# Substitutions in an antibody Fv against a MarR family regulator

The antibody covered a mostly helical surface of its target, a MarR family transcriptional regulator. Two helical stretches and their neighbouring loops presented a mixture of hydrophobic, polar and charged side chains.

Target sequence: MRSPTDARLAVLRELARDHVGDITTRMVQQLYVSKFGPGDWHDKARQDLAQLTGEGLLICDDTDPGRRVHRFNHAKGGHVHG

Starting Fv: VH: QVQLQESGPGLVKPSETLSLTCTVSGFSMDSNDWHWVRQAPGKGLEWLGVIYARGATVYNTPFTSRLTISVDTSKNQFSLKLSSVTAADTAVYYCARSFLTYLQHWGQGTLVTVSS VL: EIVLTQSPDFQSVTPKEKVTITCRASQSVSSFLHWYQQKPDQSPKLLIKHASTLVSGIPSRFSGSGSGTDFTLTINSLEAEDAATYYCQQLDLGSVTFGQGTKLEIK

All structures and binding outcomes here were computed, not measured. Numbering runs sequentially along each chain. Antibody residues are marked heavy or light, and unmarked residues belong to the target. Each mutant was compared with its template, the best design so far, and only an improvement replaced that template.

## 1. Light L93

L was changed to I at light position 93, where leucine had rested against target V33. With this substitution, binding was predicted to be poorer. No reliable complex emerged, but branching nearer the backbone may have suited the loop less well.

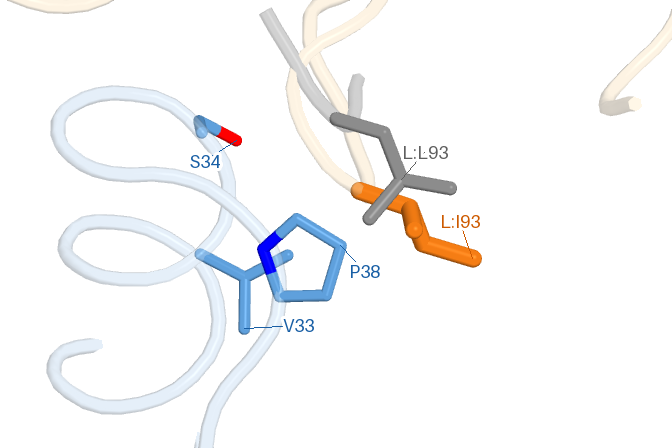
L to I at light position 93 near V33, S34 and P38, with the old side chain gray, the new one orange and target residues blue. Each close-up shows one of several predicted models, with close polar atoms joined by dashes; the text counts only contacts that most of the models share.

## 2. Heavy F99

F was changed to V at heavy position 99, which had packed against A10, V11 and E14 and made a backbone hydrogen bond to K35. Modelled affinity went down. The pose was uncertain, though valine was plausibly too small to replace the ring.

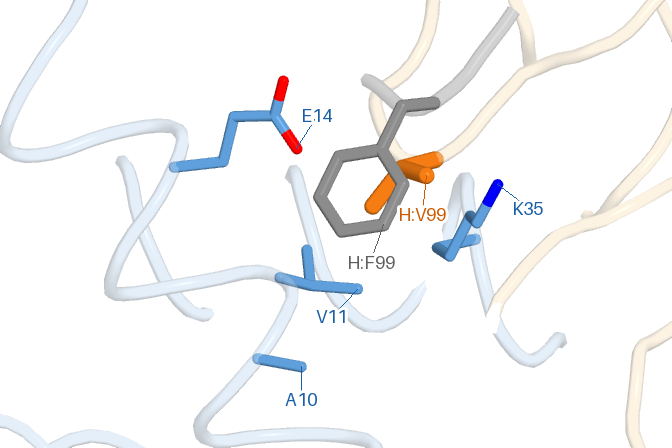
F to V at heavy position 99, with A10, V11, E14 and K35.

## 3. Heavy F99 and light D92

This mutant combined F to W at heavy position 99, over A10, V11 and E14, with D to S at light position 92, which had grazed S34. Predicted affinity was about level, and the template stayed.

Tryptophan kept the backbone bond to K35 but not the packing, heavy L100 lost its contact with V11, and serine still only grazed S34. A large aromatic residue may have sufficed, or the substitutions may have offset each other.

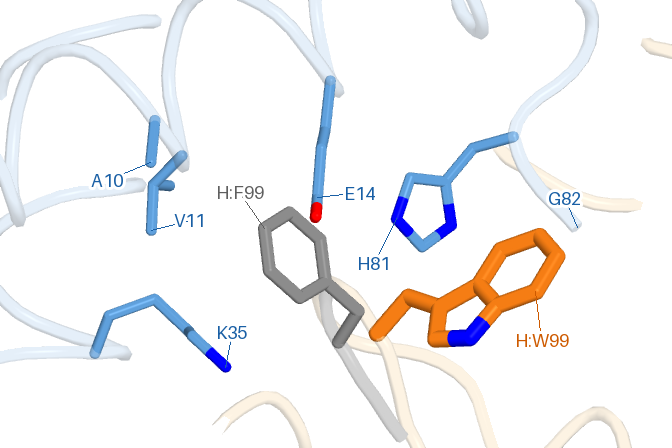
F to W at heavy position 99, near A10, V11, E14 and K35.

## 4. Heavy L100

L was changed to Y at heavy position 100, which had nestled among V11, E14, L15 and D18. Computed affinity was far lower than the template's. The mutant could not be placed reliably, perhaps because the longer, rigid ring did not fit against the helix.

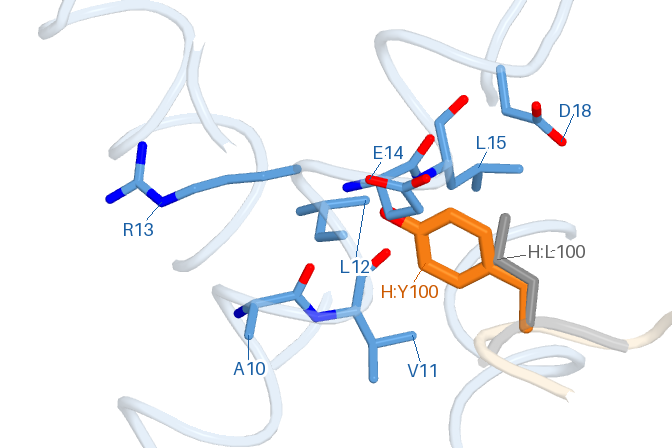
L to Y at heavy position 100, overlaid on the template's pose near V11, E14, L15 and D18.

## 5. Heavy L100 and Y102

L to N at heavy position 100, in that same niche, accompanied Y to H at heavy position 102, which had hydrogen-bonded to D18. With both made, binding was expected to be far poorer. No dependable pose resulted. Asparagine offers little hydrophobic surface and histidine has less reach than tyrosine, so either could have contributed.

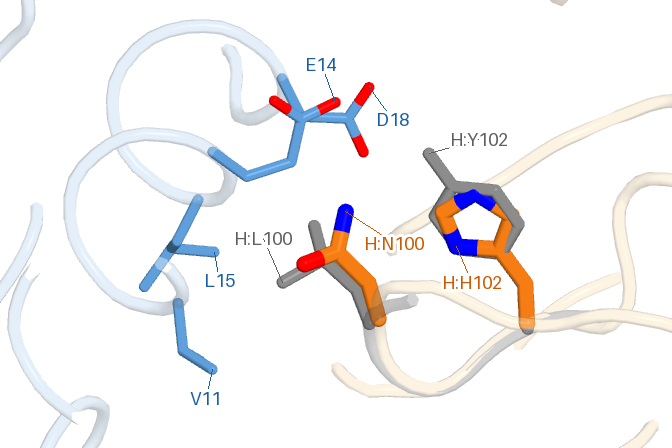
L to N at heavy position 100 and Y to H at 102, overlaid on the template's pose with V11, E14, L15 and D18.

## 6. Light K49 and H50

K to V at light position 49 was paired with H to N at light position 50. The framework lysine had formed a salt bridge with D18, and the histidine had touched D18 and H19. Predicted affinity fell. The new contacts were unresolved, but removing the positive charge beside D18 was a plausible cost.

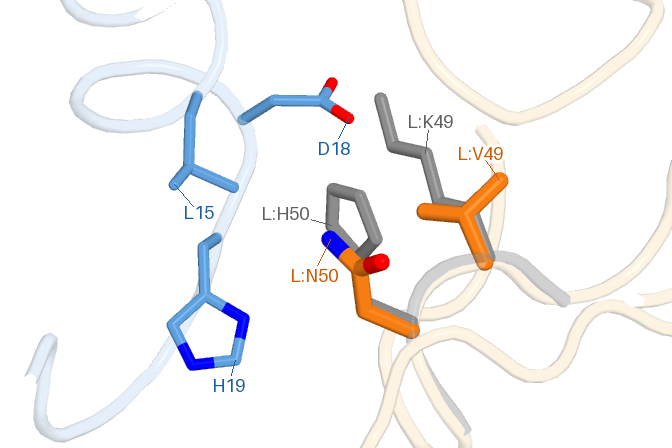
K to V at light position 49 and H to N at 50, overlaid on the template's pose with L15, D18 and H19.

## 7. Light F32 and D92

F to S at light position 32 came with D to G at light position 92. The ring had covered L15, M27, Q30 and L31, while the aspartate had brushed S34. The result was a predicted loss of affinity. No pose was convincing. Serine probably left the largely hydrophobic patch uncovered, although glycine may also have loosened its loop.

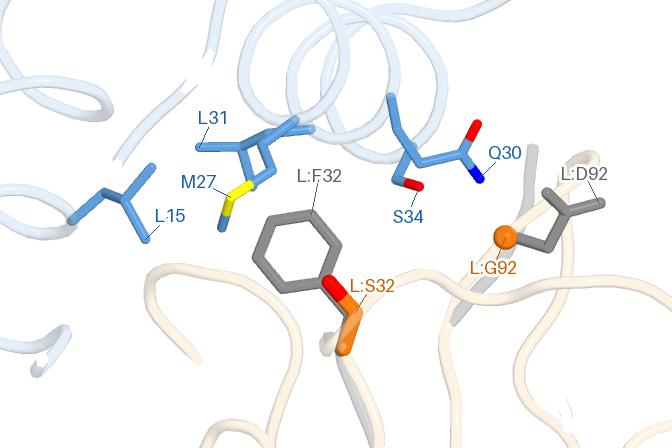
F to S at light position 32 and D to G at 92, overlaid on the template's pose with L15, M27, Q30, L31 and S34.

## 8. Light S30 and T53

S to N at light position 30 was combined with T to V at light position 53. The serine had lacked a steady partner, and the threonine had skimmed D18 and V20. Modelled affinity was higher than the template's.

Asparagine hydrogen-bonded to target Q30, and valine, with a methyl in place of threonine's hydroxyl, packed against V20. Either contact could have explained the gain. Both substitutions were carried forward.

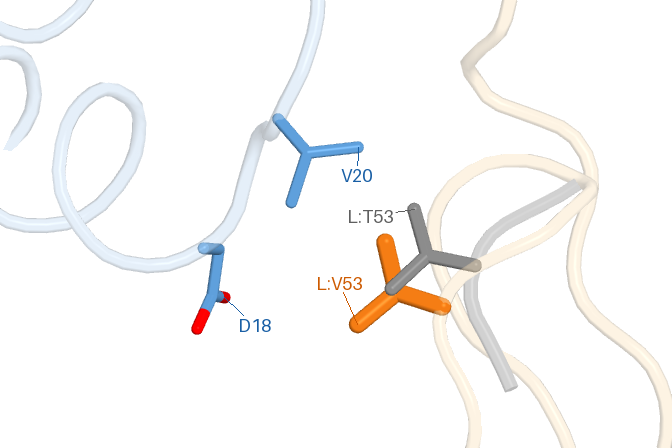
T to V at light position 53, with D18 and V20.

## 9. Light L91

L was changed to I at light position 91, which had lain against S34. With isoleucine there, binding was predicted to be far poorer. It scarcely reached S34, suggesting that side-chain shape mattered even at equal size.

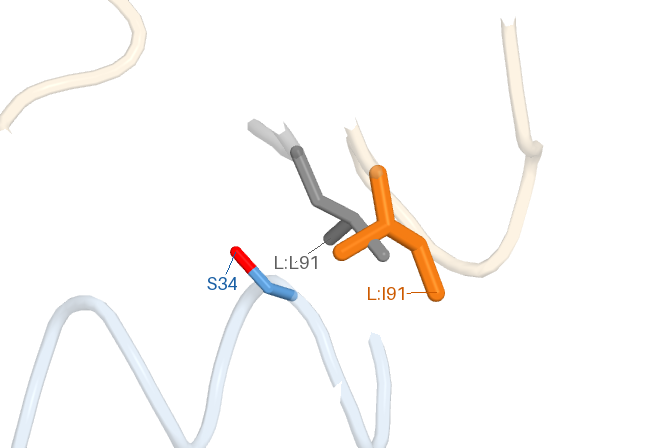
L to I at light position 91, with S34.

## 10. Heavy F99 and light F32

F to D at heavy position 99 accompanied F to Y at light position 32. The first ring had contacted A10, V11 and E14, and the second L15, M27 and L31. Computed affinity dropped steeply, and the binding mode was undetermined. Aspartate may have been repelled by E14, but this mutant could not separate the two effects.

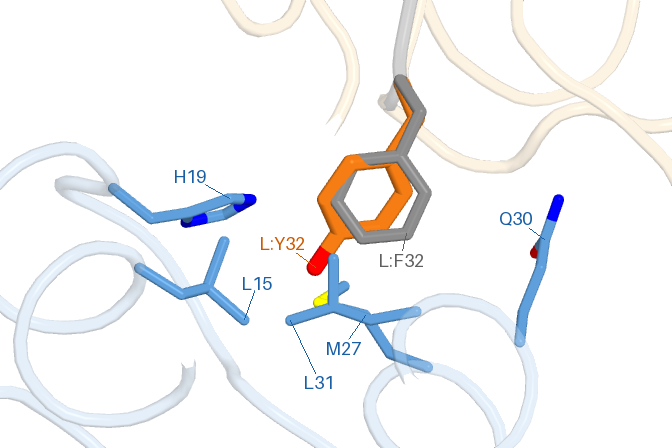
F to Y at light position 32, overlaid on the template's pose near L15, M27 and L31.

## 11. Heavy D33 and light H50

D to Y at heavy position 33 was paired with H to K at light position 50. The aspartate had formed a salt bridge with K35, and the histidine a hydrogen bond with D18. A large loss of affinity was predicted, with no trustworthy pose. Tyrosine could not supply the charge pair, and lysine may have fitted poorly where the ring had been.

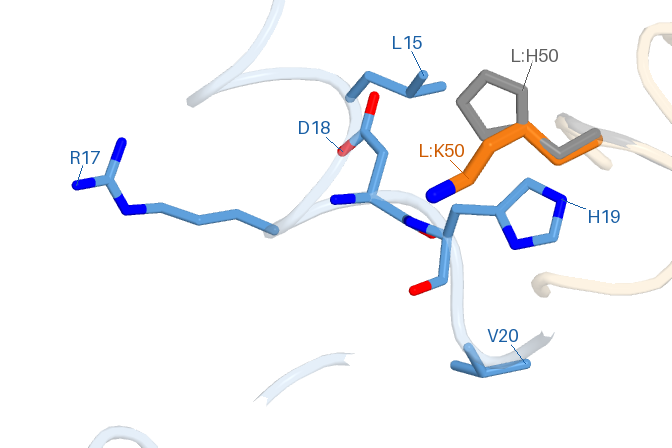
H to K at light position 50, overlaid on the template's pose near L15, D18, H19 and V20.

## 12. Heavy D33 and Y52

D to G at heavy position 33, the partner of K35, came with Y to M at heavy position 52, which had touched K35 and hydrogen-bonded to the S34 backbone. Expected affinity was far below the template's. The complex was uncertain, but losing both polar groups probably weakened the hold on this helix end.

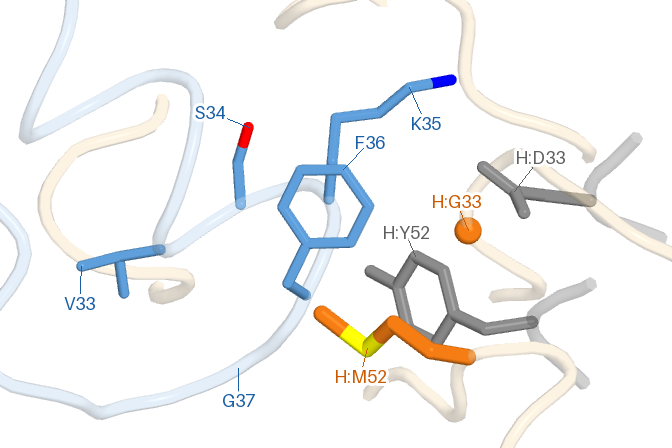
D to G at heavy position 33 and Y to M at 52, with target residues V33 through G37.

## 13. Heavy L100 and light D92

L to P at heavy position 100 joined D to G at light position 92. The leucine had contacted V11, E14, L15 and D18, while the aspartate had grazed Q30 and S34. With both made, modelled binding was far poorer. No clear pose emerged. Proline restricts a backbone and glycine frees it, so either CDR3 loop may have changed shape.

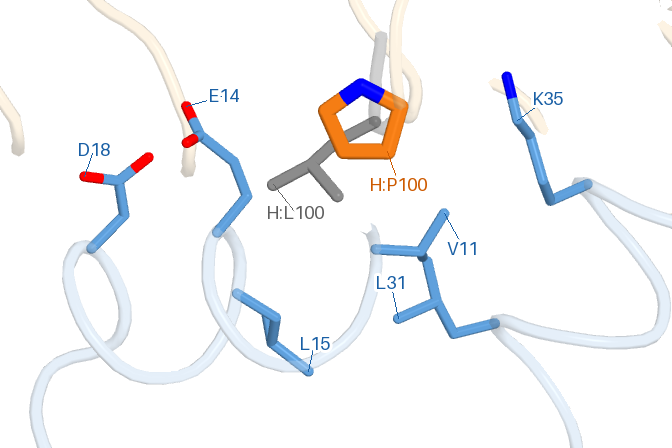
L to P at heavy position 100, near V11, E14, L15 and D18.

## 14. Light F32

F to Y at light position 32, over L15, M27 and L31, was now made alone. Predicted affinity went down sharply. Although the pose was unreliable, the added hydroxyl probably could not be accommodated in this hydrophobic patch. This substitution could therefore have accounted for the loss in mutant 10.

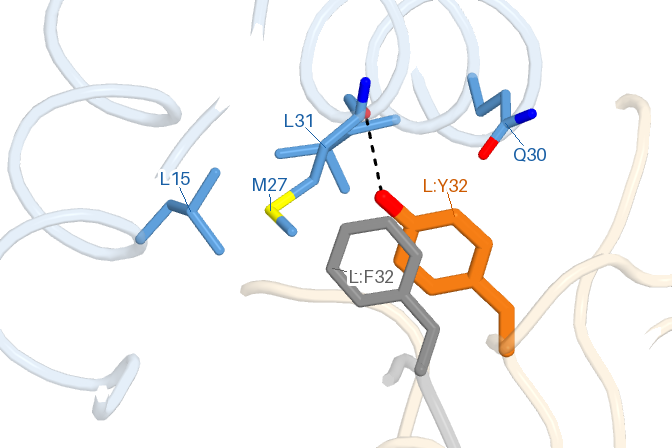
F to Y at light position 32, with L15, M27, Q30 and L31.

## 15. Heavy Y102

Y was changed to P at heavy position 102, which had hydrogen-bonded to D18. The mutant showed a large computed loss of affinity and no settled pose. Proline lacked the bonding hydroxyl and may also have distorted CDR-H3.

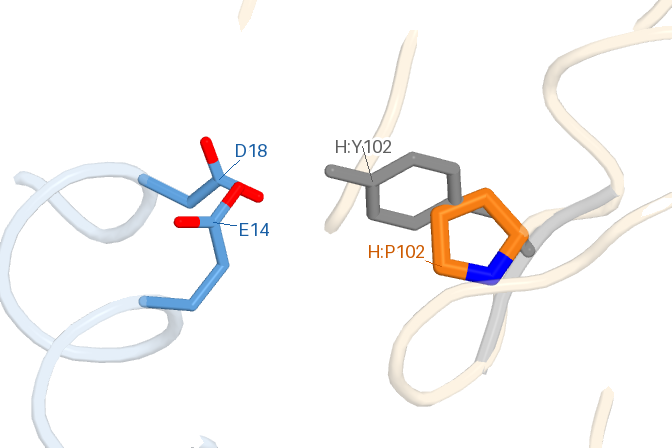
Y to P at heavy position 102, overlaid on the template's pose with E14 and D18.

## 16. Light D92

D was changed to N at light position 92, which had only brushed Q30 and S34. Predicted affinity exceeded the template's, and the substitution was kept.

Asparagine's own contacts remained marginal and did not explain the gain. Elsewhere, heavy D33 gained packing against K35 and heavy Y52 against S34, and heavy R54 hydrogen-bonded to the S34 backbone. Light F32 lost packing against L31, as did light L91 against S34. The interface may have settled differently.

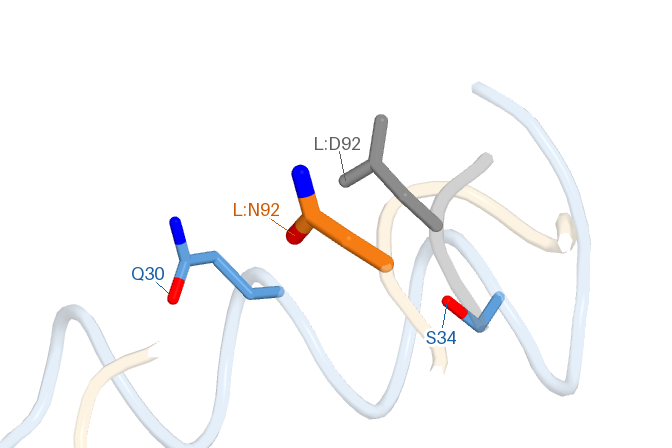
D to N at light position 92, with Q30 and S34.

## 17. Light S31

S was changed to I at light position 31, which had scarcely reached V20 and M27. With this substitution, binding was predicted to be better, and the mutant became the template.

Isoleucine packed against both residues, probably supplying hydrophobic surface that serine lacked. Heavy L100 and T101 gained contacts with K35, and light N30 with Q30, while heavy D33 and Y52 lost packing around S34 and K35.

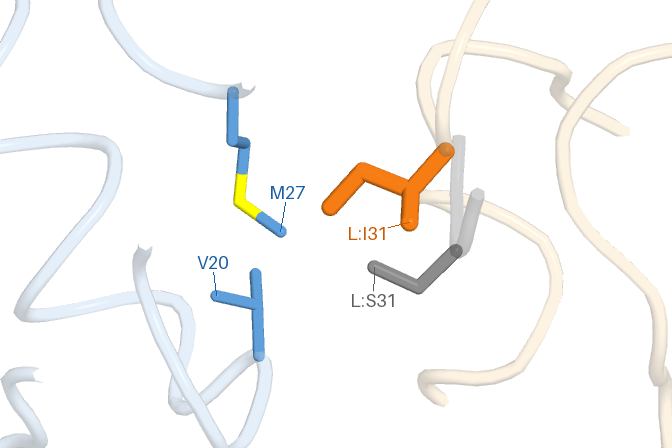
S to I at light position 31, with V20 and M27.

## The resulting design

Mutant 17 was the best design, with a confidently modelled interface and predicted binding far better than at the start. It carried four light-chain substitutions besides S to I at position 31: S to N at 30, T to V at 53 and D to N at 92 made up the set with it, four in all.

Final Fv: VH: QVQLQESGPGLVKPSETLSLTCTVSGFSMDSNDWHWVRQAPGKGLEWLGVIYARGATVYNTPFTSRLTISVDTSKNQFSLKLSSVTAADTAVYYCARSFLTYLQHWGQGTLVTVSS VL: EIVLTQSPDFQSVTPKEKVTITCRASQSVNIFLHWYQQKPDQSPKLLIKHASVLVSGIPSRFSGSGSGTDFTLTINSLEAEDAATYYCQQLNLGSVTFGQGTKLEIK

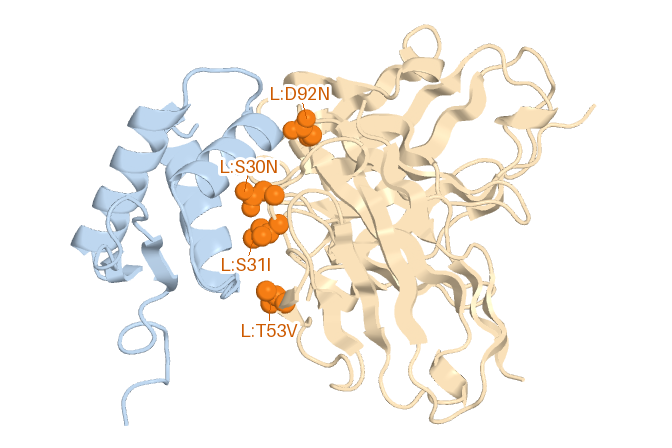
The final complex, with the target pale blue, the antibody pale orange and the substituted side chains as orange spheres.

The predictions favored closely fitting hydrophobic side chains over the helices: an aromatic ring at heavy 99 by A10 and V11, leucine at heavy 100 by V11 and L15, and phenylalanine at light 32 over L15, M27 and L31. Light I31 and V53 extended this cover to V20.

They also favored complementary partners for the target's polar groups. Heavy D33 paired with K35, while light K49, light H50 and heavy Y102 surrounded D18. Light N30 lay against Q30, and in the final model the neutral amide at light 92 occupied a position that hydrogen-bonded to Q30 and S34. The backbones of light L91, L93 and G94 also held S34.

The changes to avoid were isoleucine at light 91 or 93, tyrosine at light 32 or heavy 100, valine at heavy 99 and proline in CDR-H3. Removing the partners of D18 or K35 also fared poorly, though mostly in double mutants. The predicted gains came from positions that had begun with little contact, with the established core left intact.